# Mutating a minibinder against ribosomal protein uL24

The target is large ribosomal subunit protein uL24.

Target sequence: MARTKVHVRKGDTVLVITGKNAGKKGKVISVIPAKSRVVVEGVNVVKRHTKPTRKMPQGGIVEKEAPIHSSNVMLFCGKCNSPTRVGKKFLEDGEKVRVCKRCGETI

Starting binder sequence: SSYYERLLRRMLRVLRRFVRRAKRRGMTKRQVLAEMRYLVRTDREMRRFARVFGVYDVLAVVEHFYEYQ

A model of the two together, with the target as the first chain:
């Protein structure tokens, strides 16, 4: 059963591992949990022609990152300089935090 | 930089295909990871990926592809 939880969060650095953007790194700028998608800075940039407006009567071309499926990215740990999996760790007070499974650092 | 990036993209393509093929054969995640641990010691190309990127990184990518494909 697929769940809506996404393994990365806004602010994480990720490596794209599938698709035409494979190999690119970027910061997650938003997460769309209901669709299991993420928007990554500099990744999957598309061009859209905007409708004419009073400020821009001819319209224009806007470039913006389109969402990609969350399965296309892995967390990238800057301390390890590598893609990694997200682990969980319990602090002494019982709080659960995300950690890099390679180096153990809190994410 | 461009060499590293090209090799990374190649690794990602190769590992994705490896996992897809393994899943079509009905292999479990444990079996797929075990096979890759063997290949990083015995196969010329997998050894290169392991030397450049690290065995841990290769296995992490394989595990991710298994879970999400």
């Amino acid at each position: 059963m697929a769940r809506t939880k996404v393994h990365v969060r806004k602010g994480d650095t990720v490596l794209v591992i599938t698709g035409k953007n494979a190999g690119k790194k970027g910061k997650v700028i938003s997460v769309i949990p209901a669709k299991s998608r993420v928007v990554v800075e500099g990744v999957n940039v598309v061009k859209r022609h905007t409708k004419p407006t009073r400020k821009m009567p001819q319209g224009g071309i806007v470039e913006k990152e389109a969402p990609i499926h969350s399965s296309n990215v892995m967390l990238f740990c800057g301390k390890c300089n590598s893609p990694t999996r997200v682990g969980k760790k319990f602090l002494e007070d019982g709080e659960k935090v995300r950690v890099c499974k390679r180096c153990g650092e809190t994410i | 930089s461009s060499y590293y990036e090209r090799l990374l993209r190649r690794m990602l393509r190769v590992l994705r295909r490896f996992v897809r093929r393994a899943k079509r054969r009905g292999m479990t995640k444990r079996q797929v990871l075990a096979e890759m641990r063997y290949l990083v010691r015995t196969d010329r190309e997998m050894r290169r990926f392991a030397r450049v990127f690290g065995v841990y990184d290769v296995l992490a990518v394989v595990e991710h592809f298994y879970e999400y494909q």

Every structure and every effect on binding described here is computed rather than measured.

## Step 1: Asp57Glu/His64Ile

What happens when Asp57Glu/His64Ile is made in helix 4 of the starting binder?

Prediction: The modelled interaction gets much weaker, so the starting design stays. Binder Asp57 forms a salt bridge with target Arg102, while His64 packs against target Ile17 and Met74 and hydrogen-bonds to the backbone of Ser71. Isoleucine's side chain cannot make that bond, which may matter, but the mutant has no reliable bound structure and either mutation could be responsible.

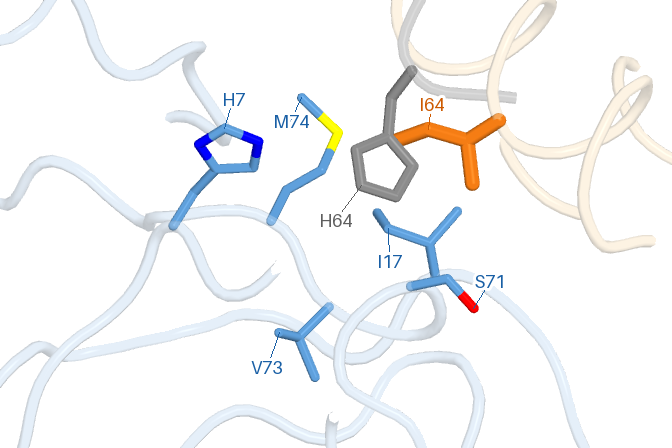
His64Ile is shown with the old side chain gray, the new one orange, and target residues, including Ile17, Ser71 and Met74, blue. The close-ups each come from a single predicted structure, whose polar contacts are dashed; some don't hold up in repeat predictions, and the text doesn't count them.

## Step 2: Tyr4Arg/Phe49Tyr

How does Tyr4Arg/Phe49Tyr, in helices 1 and 3, affect the binder?

Prediction: The pair is predicted to strengthen binding and is carried forward. It adds a positive charge at one position and a hydroxyl at the other, but neither position touches the target consistently before or after, so contacts do not explain the gain.

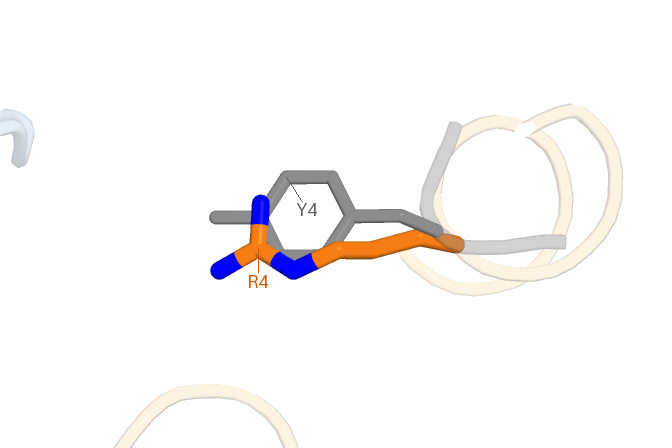
Tyr4Arg is shown, with no target residue near enough to draw.

## Step 3: Arg9Glu/Asp57Leu

What follows from Arg9Glu/Asp57Leu, in helices 1 and 4?

Prediction: Binding is expected to weaken relative to the best design so far. Binder Arg9 rests against target Ala22, whereas glutamate only grazes Ala22 and Gly23. Binder Leu57 trades the salt bridge to target Arg102 for nonpolar contact with Pro83. The two effects cannot be separated.

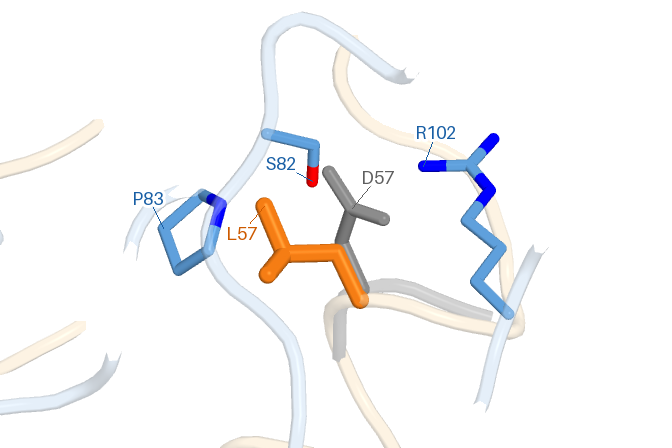
Asp57Leu is shown with target Ser82, Pro83 and Arg102.

## Step 4: Leu12Ser/Tyr68Ser

What is the effect of Leu12Ser/Tyr68Ser, which puts small polar residues in helices 1 and 4?

Prediction: Modelled binding is essentially unchanged, and the pair is not kept. Binder Leu12 packs against target Ile17 and Ala22; serine instead hydrogen-bonds to the Ile17 backbone and touches Thr18. Binder Ser68 retains tyrosine's contact with target Ser71.

Elsewhere, binder Leu8, Asp57 and His64 gain packing against target Ala22, Pro83 and Ser71, respectively, while binder Arg16 leaves target Thr18. Gains and losses may balance.

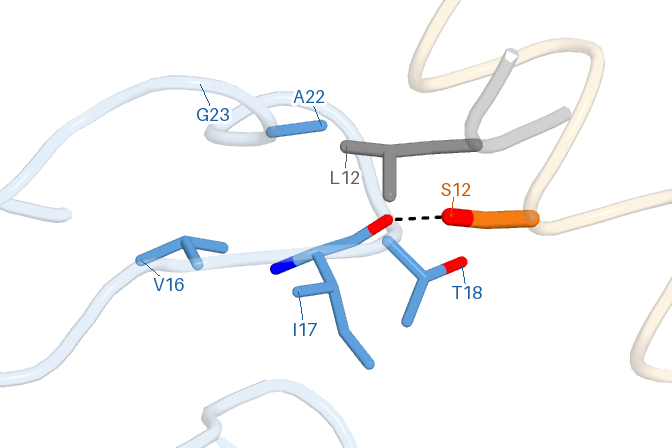
Leu12Ser is shown with target residues including Ile17, Thr18 and Ala22.

## Step 5: Tyr68Gln

How does the binder respond to Tyr68Gln, near the end of helix 4?

Prediction: This mutation is predicted to weaken binding greatly. Binder Tyr68 lies against target Ser71, and the glutamine variant cannot be placed on the target with confidence. Losing the aromatic ring is an incomplete explanation, since serine is tolerated here alongside Leu12Ser.

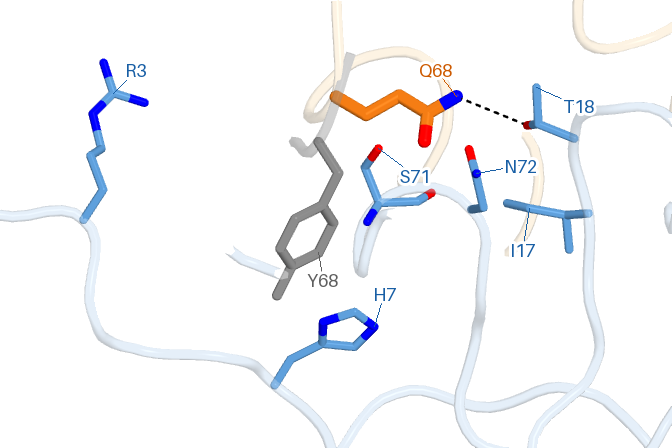
Tyr68Gln is shown with target residues including His7, Ser71 and Asn72.

## Step 6: Val52Glu

What does Val52Glu do in helix 3?

Prediction: Computed binding stays about the same, and valine is retained. Neither side chain makes lasting contact with the target, which probably explains why the added charge matters little.

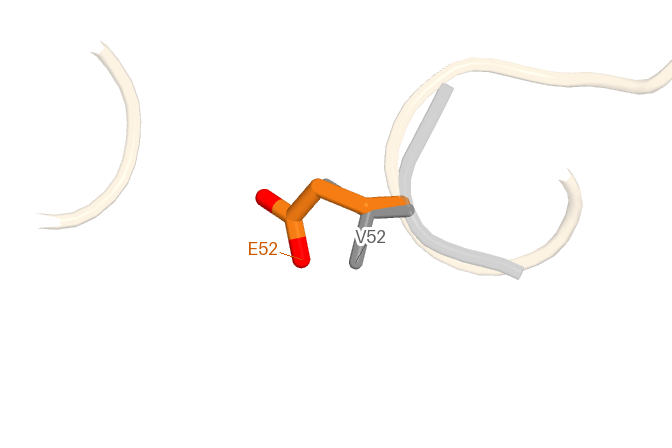
Val52Glu is shown, with no target residue close enough to include.

## Step 7: Arg9His

What comes of Arg9His in helix 1?

Prediction: The modelled interaction gets weaker. Histidine replaces arginine's packing against target Ala22 with a hydrogen bond to that residue's backbone. Meanwhile, binder Arg16 loses contact with target Thr18, and binder Tyr56 loses its hydrogen bond to the backbone of target Arg102. The new bond apparently fails to offset these losses.

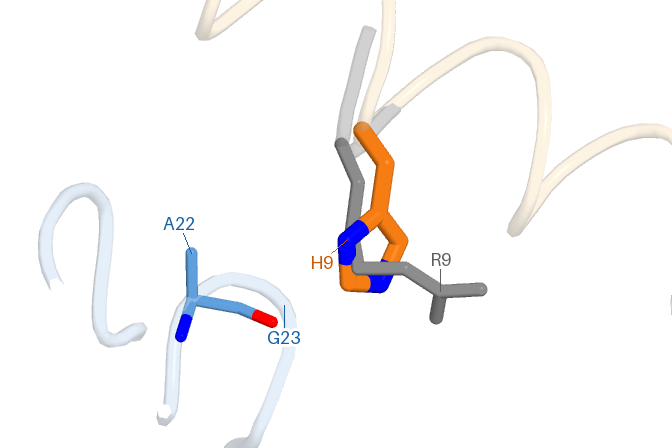
Arg9His is shown beside target Ala22 and Gly23.

## Step 8: Leu8Trp/Leu12Lys

How does Leu8Trp/Leu12Lys, on neighboring turns of helix 1, affect binding?

Prediction: Binding is expected to weaken sharply. Binder Leu8 only brushes target Leu15 and Gly23, while Leu12 sits against target Ile17 and Ala22. The mutant has no dependable bound arrangement. A bulky ring or a charge may suit this nonpolar patch poorly, though neither is tested alone.

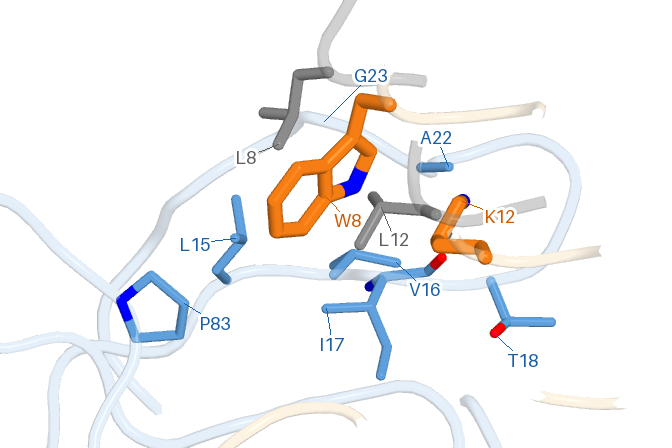
Leu8Trp/Leu12Lys is shown with target residues including Leu15, Ile17, Ala22 and Gly23.

## Step 9: Glu67Arg

What happens when Glu67Arg reverses a charge in helix 4?

Prediction: The reversal is predicted to weaken binding. Binder Glu67 forms a salt bridge with target Arg85, and arginine puts a positive charge beside that same residue, probably turning attraction into repulsion. Contact between binder Arg16 and target Thr18 also disappears.

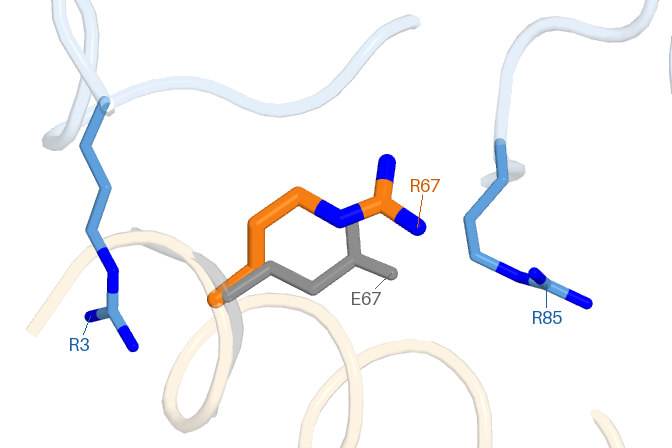
Glu67Arg is shown with target Arg3 and Arg85.

## Step 10: Arg9Trp

What is the effect of Arg9Trp in helix 1?

Prediction: The modelled interaction becomes far weaker. Binder Arg9 packs against target Ala22, but with tryptophan the binder's placement is uncertain. Together with the histidine and glutamate variants, this suggests a preference for arginine's flexible length or positive charge.

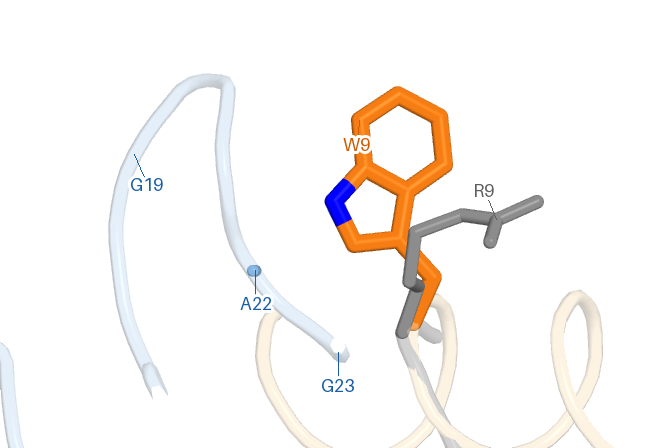
Arg9Trp is shown with target Gly19, Ala22 and Gly23.

## Step 11: His64Leu/Glu67Lys

How does the design fare with His64Leu/Glu67Lys in helix 4?

Prediction: Computed binding weakens greatly, and no trustworthy complex emerges. Leucine is nonpolar like target Ile17 and Met74, but cannot reproduce histidine's hydrogen bond to target Ser71. Lysine reverses the charge that pairs with target Arg85. Both mutations plausibly contribute.

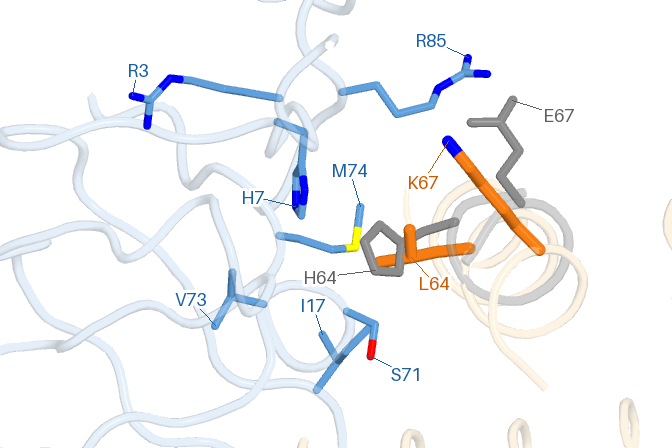
His64Leu/Glu67Lys is shown with target residues including Ile17, Ser71, Met74 and Arg85.

## Step 12: Tyr56Trp/Asp57Ser

What follows from Tyr56Trp/Asp57Ser, at adjacent positions in helix 4?

Prediction: The modelled interaction gets stronger, making this the best design so far. Binder Trp56 still packs against target Arg102, though without tyrosine's hydrogen bond to its backbone. Binder Ser57 gives up the salt bridge to Arg102, instead hydrogen-bonding to target Ser82 and touching Pro83. Binder Arg16 loses contact with target Thr18.

A broader ring may suit arginine's flat charged group, or a smaller residue may fit position 57 better; this step does not distinguish them.

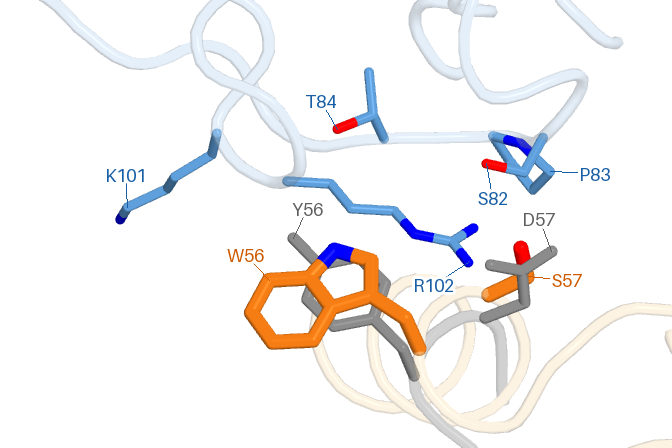
Tyr56Trp/Asp57Ser is shown with target residues including Ser82, Pro83 and Arg102.

## Step 13: Leu12Val

What does Leu12Val do in helix 1?

Prediction: It is predicted to weaken binding markedly. Valine touches target Ile17 just as leucine does. Binder Arg4 even gains contact with target Asn81, and binder Arg9 a hydrogen bond to the backbone of target Ala22. The contacts do not explain the loss, although valine's lower tendency to form helices might contribute.

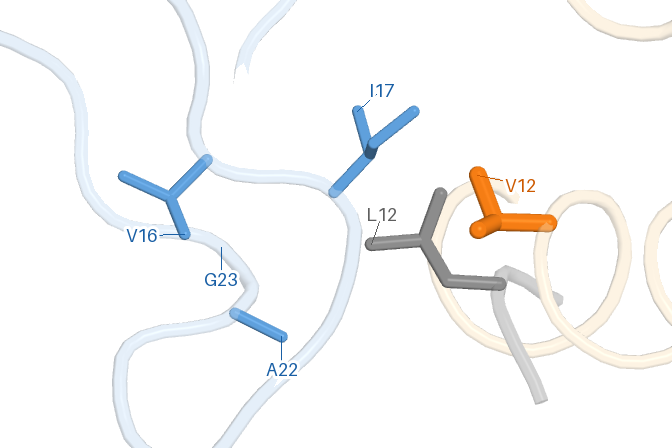
Leu12Val is shown with target Val16, Ile17, Ala22 and Gly23.

## Step 14: Arg4Tyr/His64Ile

What comes of Arg4Tyr/His64Ile, in helices 1 and 4?

Prediction: Modelled binding becomes much weaker, and the complex has no reliable structure. Binder Arg4 only skims target Asn81, whereas His64 engages target Ile17, Met74 and Ser71. Losing histidine is the likelier cause, given steps 1 and 11, but Arg4Tyr also undoes half of the pair adopted in step 2.

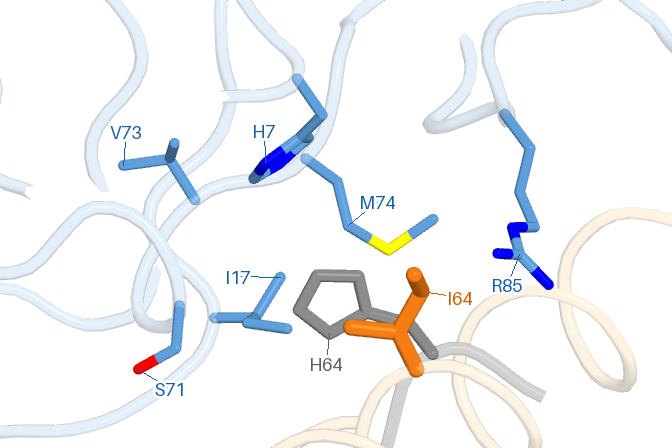
His64Ile is shown with target residues including Ile17, Ser71 and Met74.

## Step 15: Glu67Tyr/Tyr68Phe

How does Glu67Tyr/Tyr68Phe, at the end of helix 4, change binding?

Prediction: The pair is predicted to weaken binding. Binder Phe68 keeps the contacts that tyrosine now makes with target His7 and Ser71. Binder Tyr67, however, finds no steady partner in place of the salt bridge to target Arg85, and binder Glu63 stops packing against that arginine. The cost probably arises around Arg85.

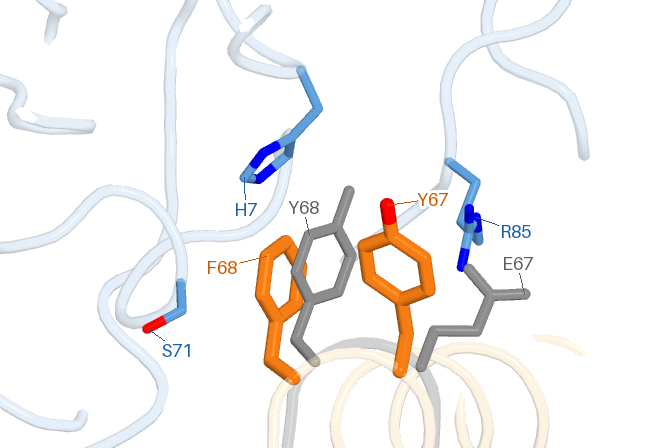
Glu67Tyr/Tyr68Phe is shown with target His7, Ser71 and Arg85.

## Step 16: Phe65Gln/Glu67Tyr

What happens with Phe65Gln/Glu67Tyr in helix 4?

Prediction: The modelled interaction weakens. Binder Phe65 packs against target Ile17, which the polar glutamine hardly reaches, and Glu67Tyr again removes a salt bridge to target Arg85. Either loss could outweigh the contact gained between binder Arg4 and target Asn81.

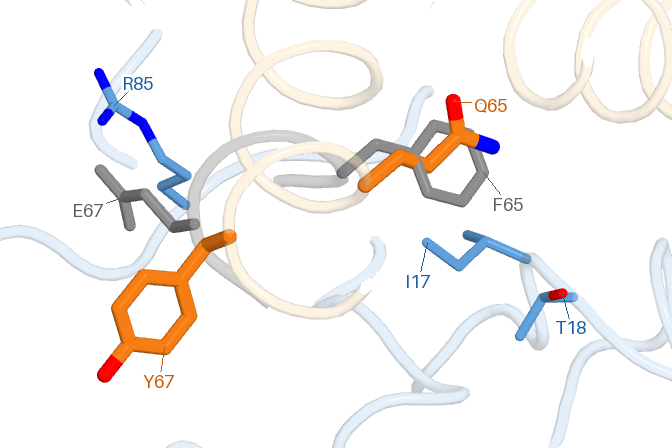
Phe65Gln/Glu67Tyr is shown with target Ile17, Thr18 and Arg85.

## Step 17: Ser57Ala

What is the effect of Ser57Ala in helix 4?

Prediction: This mutation is predicted to strengthen binding and is kept. Serine hydrogen-bonds to target Ser82 and packs against Pro83, while alanine only grazes both, so the contacts do not account for the gain. Alanine may help by favoring the helix or by leaving no hydroxyl that must shed water on binding.

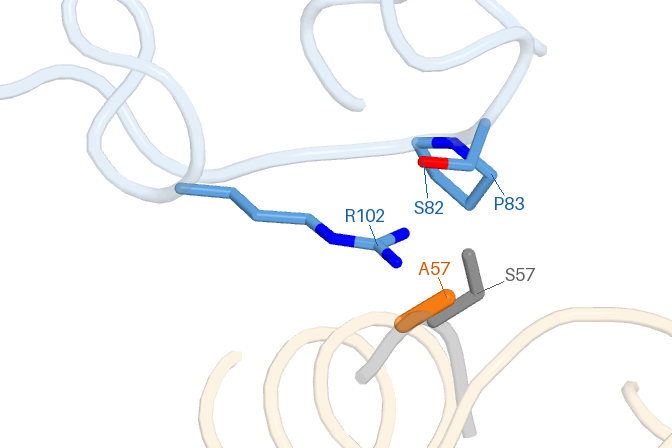
Ser57Ala is shown with target Ser82, Pro83 and Arg102.

## Step 18: Arg9Trp/Ala57Trp

How does the binder respond to Arg9Trp/Ala57Trp, in helices 1 and 4?

Prediction: Computed binding gets far weaker. Binder Trp9 keeps arginine's contact with target Ala22, and Trp57 packs against target Leu15, Ser82 and Pro83. Binder Arg16 regains target Thr18, but binder Val61 loses target Pro83. Trp57 may crowd out Val61, although Arg9Trp alone already carries a large predicted cost in step 10.

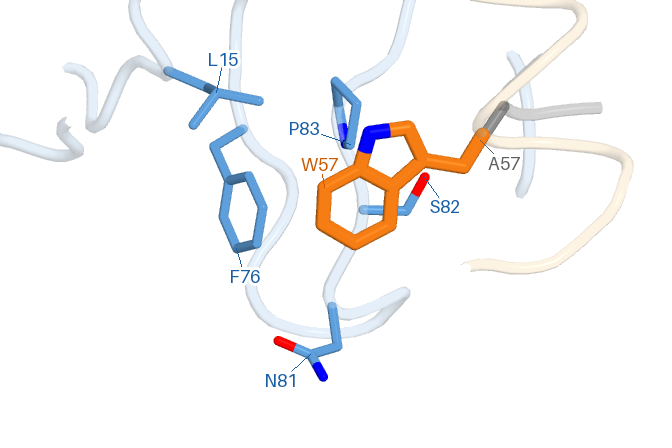
Ala57Trp is shown with target residues including Leu15, Ser82 and Pro83.

## The final design: Tyr4Arg/Phe49Tyr/Tyr56Trp/Asp57Ala

The design from step 17 is the best overall. Its interface is modelled with confidence, and it is predicted to bind much more strongly than the starting binder.

Final sequence: SSYRERLLRRMLRVLRRFVRRAKRRGMTKRQVLAEMRYLVRTDREMRRYARVFGVWAVLAVVEHFYEYQ

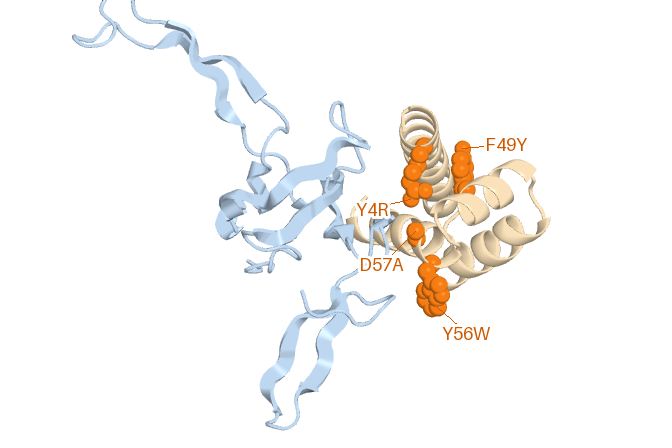
The whole final complex is shown with the target pale blue, the binder pale orange, and side chains that differ from the start as orange spheres.

## What this target wants from a binder

The predictions favor an interface carried by helices 1 and 4, with nonpolar packing at its center. Binder Leu12, His64 and Phe65 surround target Ile17, binder Leu8 meets target Leu15, and binder Val61 covers target Met74 and Pro83. His64 appears valuable for combining packing with a hydrogen bond to target Ser71, though it is never mutated alone.

The two target arginines appear to suit different partners: Arg85 pairs with the acidic binder residues Glu63 and Glu67, while Arg102 takes an aromatic ring at binder position 56 and needs no salt bridge. The predictions also favor a small residue at binder position 57, preferably alanine, along with arginine at 9 and tyrosine at 68. Binder Arg4 and Tyr49 are favored as a pair, for unclear reasons.

In the binder, the predictions argue against a positive charge at 67, histidine or tryptophan at 9, valine at 12 and glutamine at 68. Paired mutations also suggest caution with aliphatic residues at 64 and bulky ones at 57. Extra contacts alone are a poor guide to predicted binding at this site.